# Designing a minibinder against ribosomal protein uS5

An exposed β-strand poses a mixed chemical problem: its backbone offers hydrogen bonds, its nonpolar side chains invite burial, and the surrounding charges need either water or partners. This site on small ribosomal subunit protein uS5, from the Parcubacteria group, presented such a strand flanked by helices.

Target sequence: MLGIRRVARVMAGGRRFNFSVCMVLGDKKGRVGVGLGKAADTQLAIEKASRAAKRHMITLDLTKTNSIKRNISAKYCASVVEIRPSPGRGLVAGSAVRSVLELAGVTDVTAKILSRSHNSINNARAAMKALSTIVKN

Starting minibinder, 72 residues: MFPIKLSDGTDVRVFVKSDVTDFEEQQEIAAKLFDDLTKKFLKEGVRKIEFIQIFKDKNGNLREKRATVYGN

Structure prediction before any mutation:
Amino acid sequence: MLGIRRVARVMAGGRRFNFSVCMVLGDKKGRVGVGLGKAADTQLAIEKASRAAKRHMITLDLTKTNSIKRNISAKYCASVVEIRPSPGRGLVAGSAVRSVLELAGVTDVTAKILSRSHNSINNARAAMKALSTIVKN
Amino acid sequence: MFPIKLSDGTDVRVFVKSDVTDFEEQQEIAAKLFDDLTKKFLKEGVRKIEFIQIFKDKNGNLREKRATVYGN
Repeated sequence: MLGIRRVARVMAGGRRFNFSVCMVLGDKKGRVGVGLGKAADTQLAIEKASRAAKRHMITLDLTKTNSIKRNISAKYCASVVEIRPSPGRGLVAGSAVRSVLELAGVTDVTAKILSRSHNSINNARAAMKALSTIVKN
Repeated sequence: MFPIKLSDGTDVRVFVKSDVTDFEEQQEIAAKLFDDLTKKFLKEGVRKIEFIQIFKDKNGNLREKRATVYGN
């Protein structure tokens, strides 16, 4: 219980901690969702992220090889992500962007983080925004 | 797509960060988050849960720590 007491003491010192939870849901078959939850309580942050990820779940229009049909890009806050087809190279992507693409079942793409942002959550959300332009009807 | 039912074919990957700076507190919070996450999704029958803690180590370097739980 020492950790809980420390968190409570810091909060009583005039700051409330916020927990940022970025949740990626995917079936590796073209369905992926990303949700963000922020809260001062761990269970609440998880619930918010889960509801958002389920609500924003999309089904991607992938090629026969589980790649994408065209270059896509998006900006989310300071994060800028570009994803392009790269046949025969498998999945080339860093960190949180890789997690989104892996759980979506996407391969044979190269993703670049064009911004200087190291914010993994924003990078994942930028990737999701780009993927939202190639959804199935 | 409403409502989305998760199944044993679904993977979950979670990235967590907080503004807690004390290393020991970060690890305790991560353990609680991992436990809460596991309880939630094992009941839903998901295939795999990957937990990725993003934290600064004692030297200030950004690190990632991974834990994995398989469903069912």

All structures and binding effects here were computed rather than measured, and may be mistaken.

In the starting model, the binder's first strand paired with the backbone of target S20, C22 and V24, while its first helix lay against target T42, Q43 and I46. Each variant made one edit to the reference, the best design up to that point. Residues belong to the binder unless labelled as the target's.

## 1. L to V at position 33

With L changed to V at position 33, the binder was predicted to bind about as strongly as the reference. In the first helix, L33 had touched target T42 and I46, whereas the shorter valine reached only T42. The lost nonpolar contact apparently mattered little, and the starting design remained the reference.

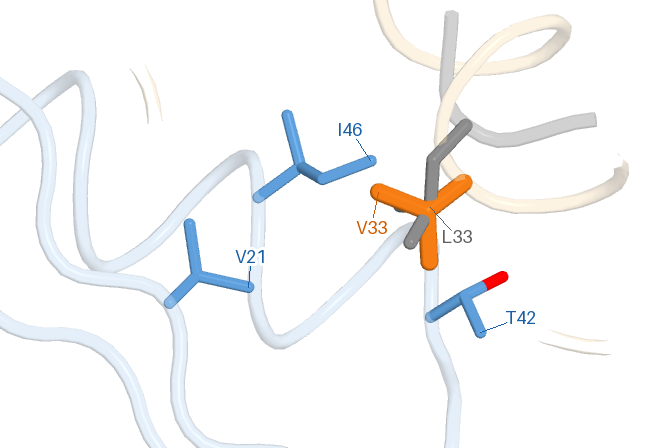
L to V at position 33, with the old side chain gray, the new one orange, and target V21, T42 and I46 blue. The close-ups each come from a single predicted structure, whose polar contacts are dashed; some don't hold up in repeat predictions, and the text doesn't count them.

## 2. E to Q at position 44

The edit E to Q at position 44 was classed as neutral for predicted affinity. E44, also in the first helix, had formed a salt bridge with target K54, which the uncharged glutamine only grazed. Elsewhere, V16 gained contact with target V21. Exposed salt bridges often contribute little because water competes for both charges, which may explain the tie. The edit was not kept.

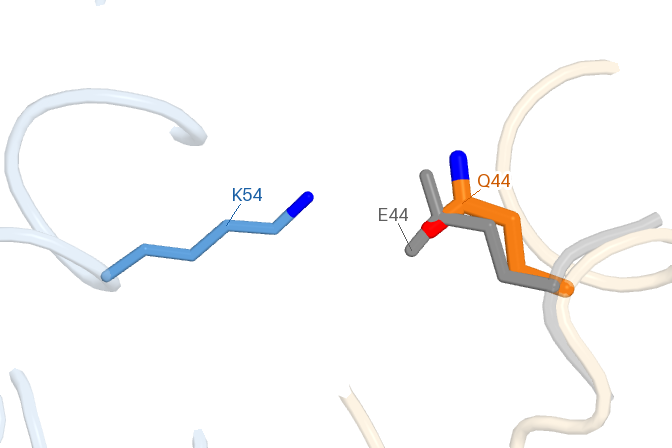
E to Q at position 44, beside target K54.

## 3. D to E at position 36

Swapping D to E at position 36 produced a stronger predicted binder. In the first helix, D36 had hydrogen-bonded to target T42 and rested against target Q43. Glutamate preserved both interactions and added a hydrogen bond to the backbone of target Q43. Its extra methylene may have supplied useful reach, although V16 also gained contact with target V21 and F15 lost contact with target A96. This variant became the reference.

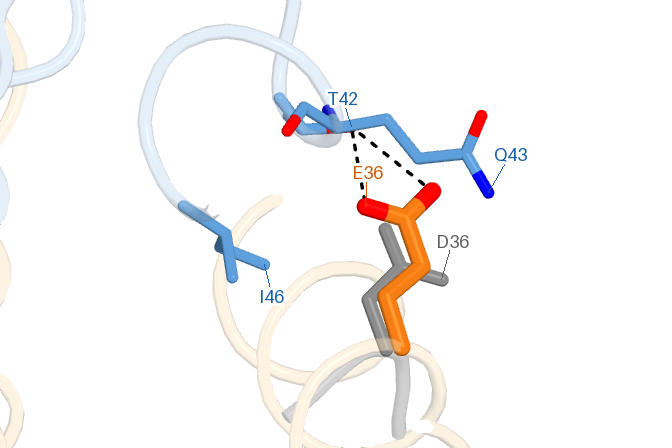
D to E at position 36, with target T42, Q43 and I46.

## 4. D to P at position 11

After D to P at position 11, the modelled interface was plausibly more stable. D11, in the loop before the first strand, had touched target L103 and made a backbone hydrogen bond with target G26. Proline, which has no amide hydrogen, kept the packing but lost the bond.

The binder also shifted, bringing I4 against target L25 and G26 and separating K48 from the like charge of target K28. A stiffer loop and this new seating may have outweighed the missing bond. The edit was carried forward alongside E36.

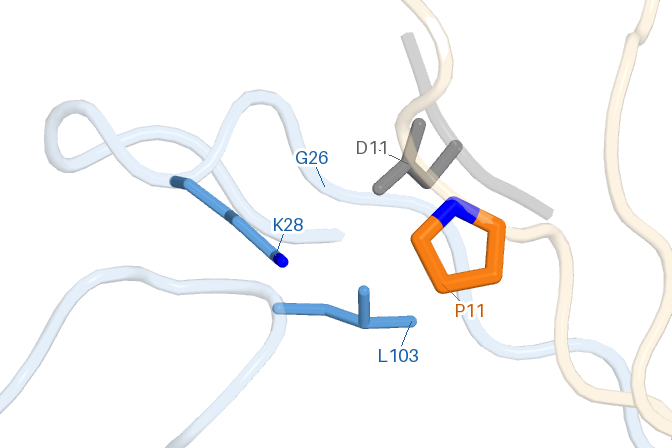
D to P at position 11, with target G26, K28 and L103.

## 5. E to K at position 36

Evaluation of E to K at position 36 predicted far weaker binding than the reference. Lysine still hydrogen-bonded to target T42 and now touched target I46, but it gave up the packing and backbone hydrogen bond at target Q43. I4 also lost contact with target L25. Backbone amides near the start of a helix generally favor a negative charge, so a positive one may have been poorly suited here. E36 stayed.

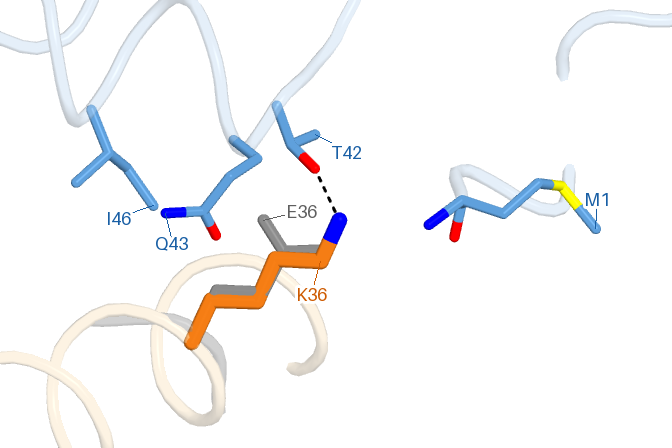
E to K at position 36, with target T42, Q43 and I46.

## 6. F to R at position 2

The prediction classed F to R at position 2 as affinity-reducing. Both residues made a backbone hydrogen bond to target R31 from the binder's opening loop, but in the variant I4 lost its packing against that same arginine. Replacing an aromatic ring with a positive charge near a basic part of the target may have unsettled the loop. F2 was retained.

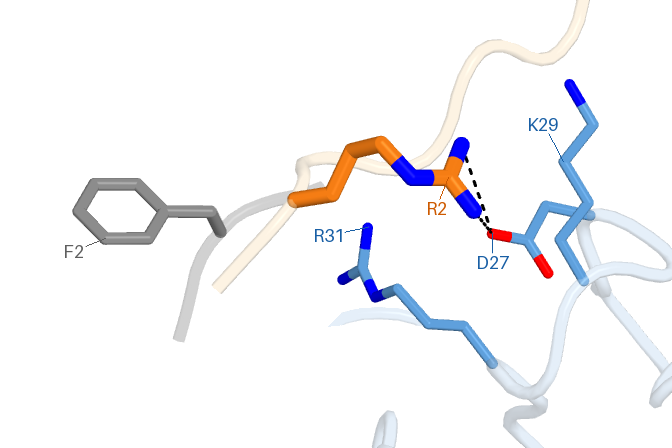
F to R at position 2, with the old binder laid onto the new pose near target D27, K29 and R31.

## 7. K to D at position 5

With K swapped to D at position 5, the design ended up a stronger predicted binder. Neither residue made a lasting contact with the target from this loop, although distant D19 gained packing against target F17. The contacts did not readily explain the gain; a more negative loop may simply have suited this basic target. D5 joined P11 and E36 in the reference.

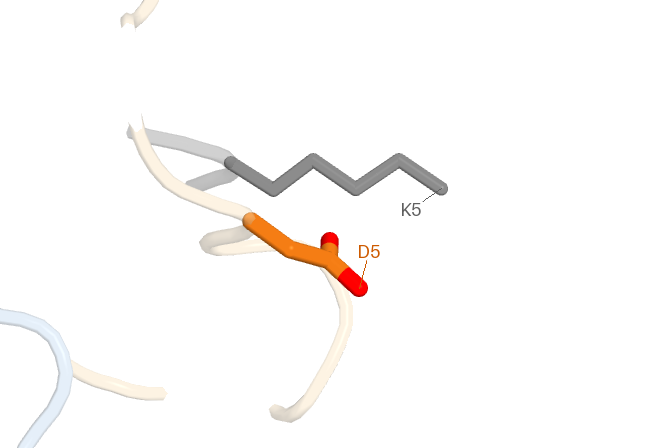
K to D at position 5, with no target residue close enough to be drawn.

## 8. F to Y at position 15

The computed interface after F to Y at position 15 was plausibly as stable as before. From the first strand, F15 had paired with the backbone of target C22 and nestled among target V24, A96, S99 and S120. Tyrosine lost the contact with target V24 but added a hydrogen bond to target S99. The trade appeared roughly even, and F15 stayed.

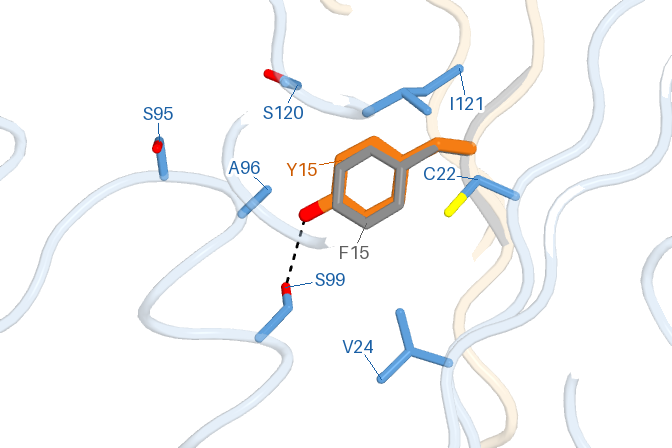
F to Y at position 15, with target C22, V24, A96, S99 and S120.

## 9. V to D at position 16

The variant with V to D at position 16 was predicted to bind far more weakly than the reference. V16, in the first strand, had sat against target V21. With aspartate, no reliable bound arrangement emerged, so new contacts could not be assigned. A likely cause was the cost of stripping water from a carboxylate at a nonpolar contact, along with aspartate's low preference for strands. The edit was discarded.

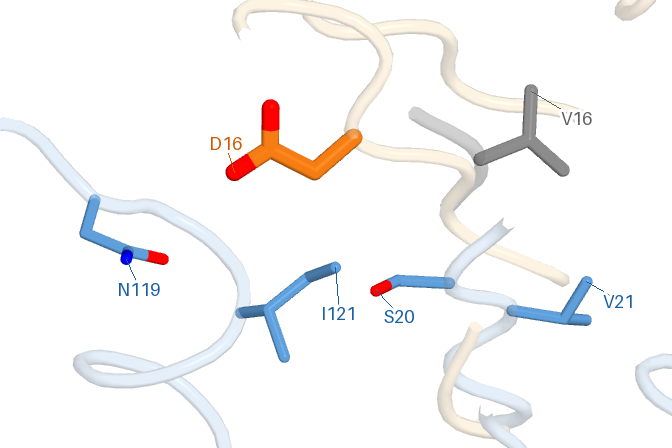
V to D at position 16, with the variant laid onto the earlier design's pose near target S20, V21, N119 and I121.

## 10. L to R at position 6

The edit L to R at position 6 was classed as sharply reducing predicted affinity. In the reference, this loop leucine only brushed target G26, and arginine found no steady partner. So small a contact change did not explain so large a loss, though leucine may have helped shape the binder's own loop. L6 was kept.

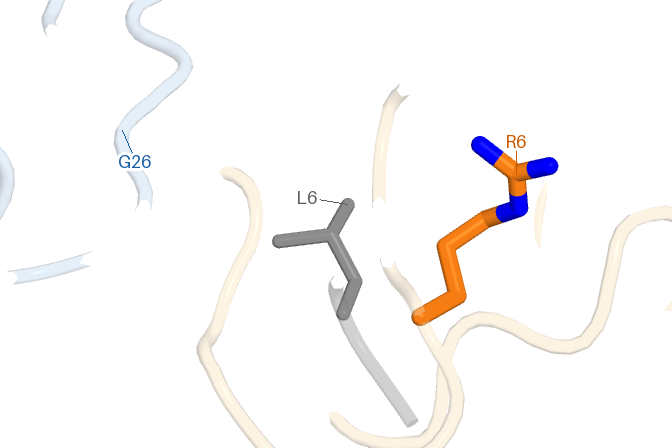
L to R at position 6, near target G26.

## 11. P to L at position 3

Exchanging P to L at position 3 left a much weaker predicted binder. P3 had lain against target K54 and M57 and made a backbone hydrogen bond to target R31. Leucine held none of these contacts, while F2 lost target L25 and I4 lost target R31. The proline ring probably kept the opening loop in a shape that served its neighbors too. The reference was unchanged.

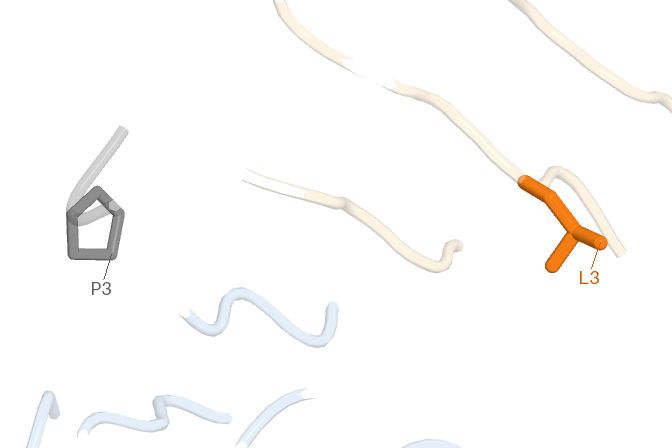
P to L at position 3, with the old binder laid onto the new pose and no target residue close enough to be drawn.

## 12. E to Q at position 64

Following E to Q at position 64, the modelled interface seemed about as stable as before. Both side chains hydrogen-bonded to target S120 from the third strand, suggesting that this contact did not need a charge. A new salt bridge between E25 and target R9 brought no evident net benefit. E64 remained.

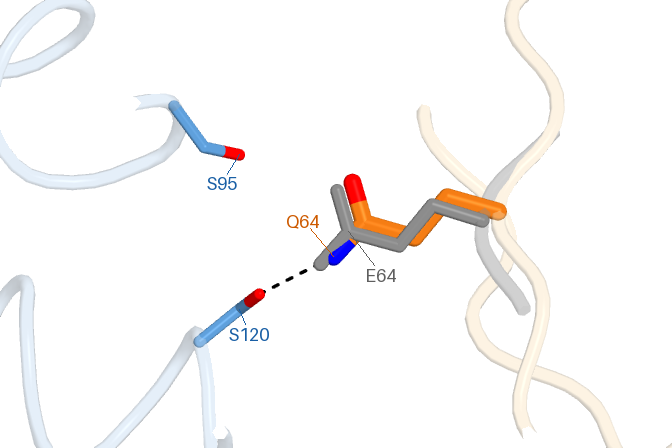
E to Q at position 64, with target S95 and S120.

## 13. F to I at position 15

When F to I at position 15 was evaluated, predicted binding fell far below that of the reference. Isoleucine preserved the backbone pairing with target C22, but touched target I121 in place of target V24, A96, S99 and S120. I54 also lost contact with target I121. Since tyrosine had been tolerated, this surface appeared to need the reach and breadth of an aromatic ring. The edit was dropped.

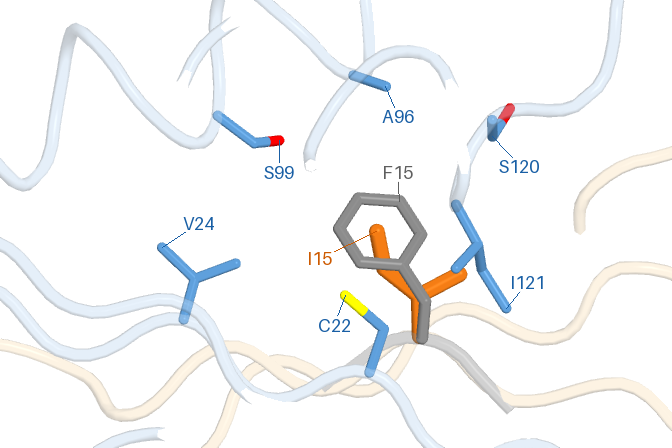
F to I at position 15, with target C22, V24, A96, S99, S120 and I121.

## 14. D to H at position 19

By prediction, D to H at position 19 was an affinity-reducing edit. Just beyond the first strand, D19 had touched target F17 and hydrogen-bonded to the backbone of target N18 through both its own backbone and its side chain. Histidine touched both residues without those bonds, and K17 lost packing against target S20 and I121. The compact carboxylate may have pinned this end of the strand, and it was retained.

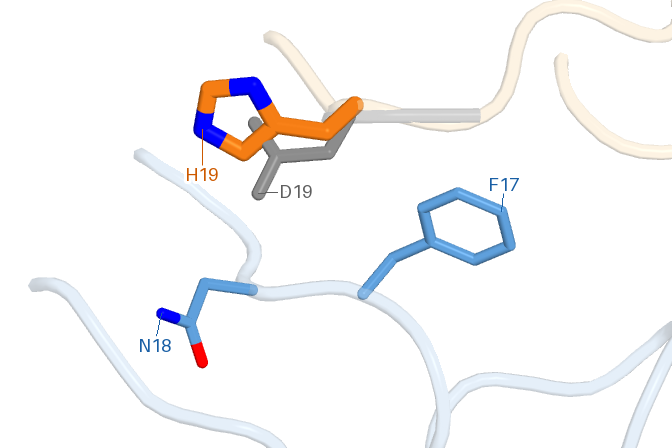
D to H at position 19, with target F17 and N18.

## 15. P to W at position 11

Swapping P to W at position 11 gave a far weaker predicted binder. Tryptophan kept the contact with target L103, added one with target K28 and restored the backbone bond to target G26. However, the opening loop rearranged: I4 and L6 met target K54, while F2 lost target L25 and K54, and P3 lost its bond to target R31. Local gains seemingly counted for less than the loop placement that proline supported. P11 stayed.

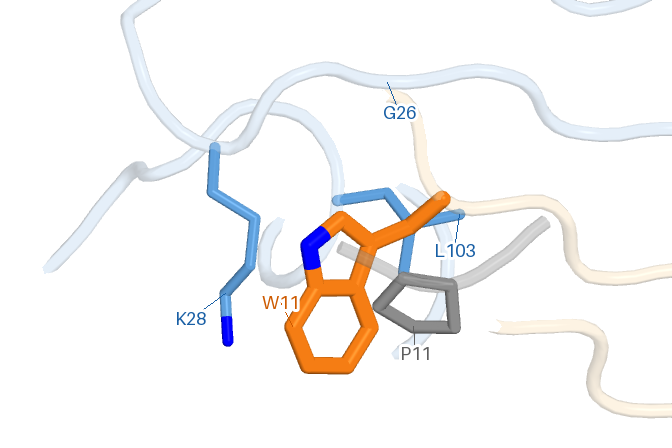
P to W at position 11, with target G26, K28 and L103.

## 16. L to Y at position 33

The modelled interface after L to Y at position 33 was plausibly less stable. Tyrosine kept leucine's contacts with target T42 and I46 and reached target F19 and V21, but K17 lost packing against target S20 and I121. Given that the smaller valine had been tolerated earlier, the bulky ring may have crowded the paired strands. The edit was not adopted.

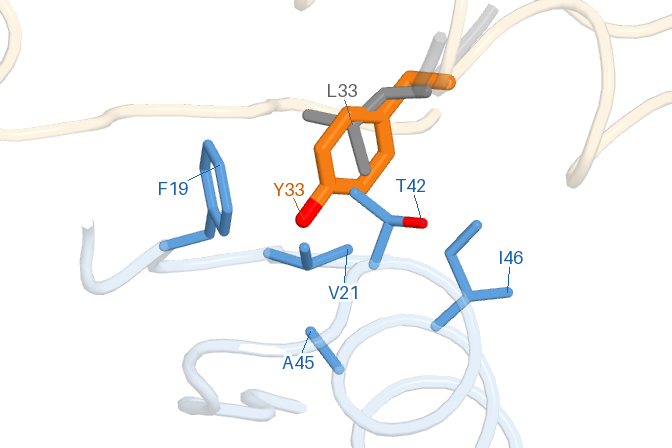
L to Y at position 33, with target F19, V21, T42, A45 and I46.

## 17. R to V at position 13

The binder carrying R to V at position 13 was expected to bind about as strongly as the reference. Valine kept the backbone pairing with target V24 and the contact with target L103, but lost arginine's salt bridge to target E102 and hydrogen bond to the backbone of target S99. Those polar contacts may have been worth little, or valine's preference for strands may have compensated. R13 remained.

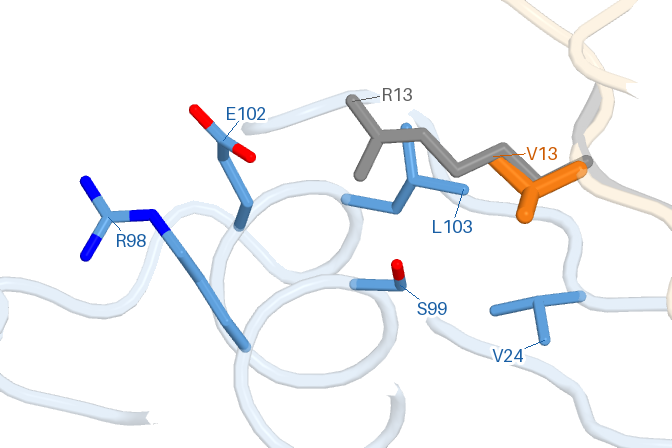
R to V at position 13, with target V24, S99, E102 and L103.

## 18. E to D at position 36

The edit E to D at position 36 was classed as neutral for computed affinity. Aspartate kept the hydrogen bond to target T42 and the packing against target Q43, but lost the bond to the latter's backbone. Glutamate's earlier advantage therefore seemed to depend on the rest of the design. New contacts, from E25 to target R15 and from K32 to target T42, may have offset the loss. E36 stayed.

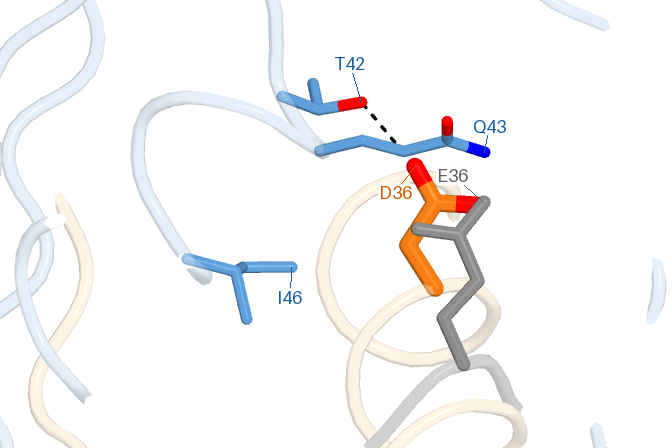
E to D at position 36, with target T42, Q43 and I46.

## The resulting design and what the target wants

The best design combined K to D at position 5, D to P at position 11 and D to E at position 36. It was predicted to bind far better than the start, with a confidently modelled interface.

Final sequence: MFPIDLSDGTPVRVFVKSDVTDFEEQQEIAAKLFDELTKKFLKEGVRKIEFIQIFKDKNGNLREKRATVYGN

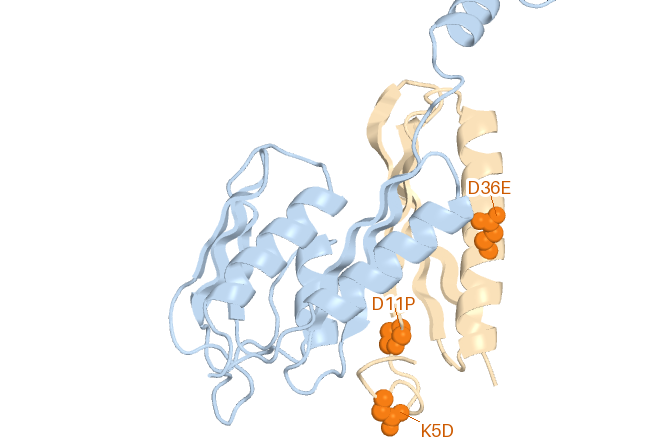
The final complex, with the target pale blue, the binder pale orange and the side chains that differ from the start as orange spheres.

The predictions favored a binder strand paired with the target's, carrying an aromatic ring at position 15, a nonpolar valine at 16 and a hydrogen-bonding aspartate just beyond it at 19. Ahead of the strand, they favored prolines at 3 and 11, hydrophobic residues at 2 and 6, and aspartate over lysine at 5. On the helix, they favored a modest aliphatic side chain at 33 and an acidic one at 36. The charges at 13, 44 and 64 each appeared dispensable.

The predictions argued against positive charge at 2, 6 or 36, aspartate at 16, histidine at 19, bulky rings at 11 or 33, and removal of the proline at 3 or the aromatic ring at 15. They also disfavored gaining local contacts at the expense of the opening loop or the packing along the strand.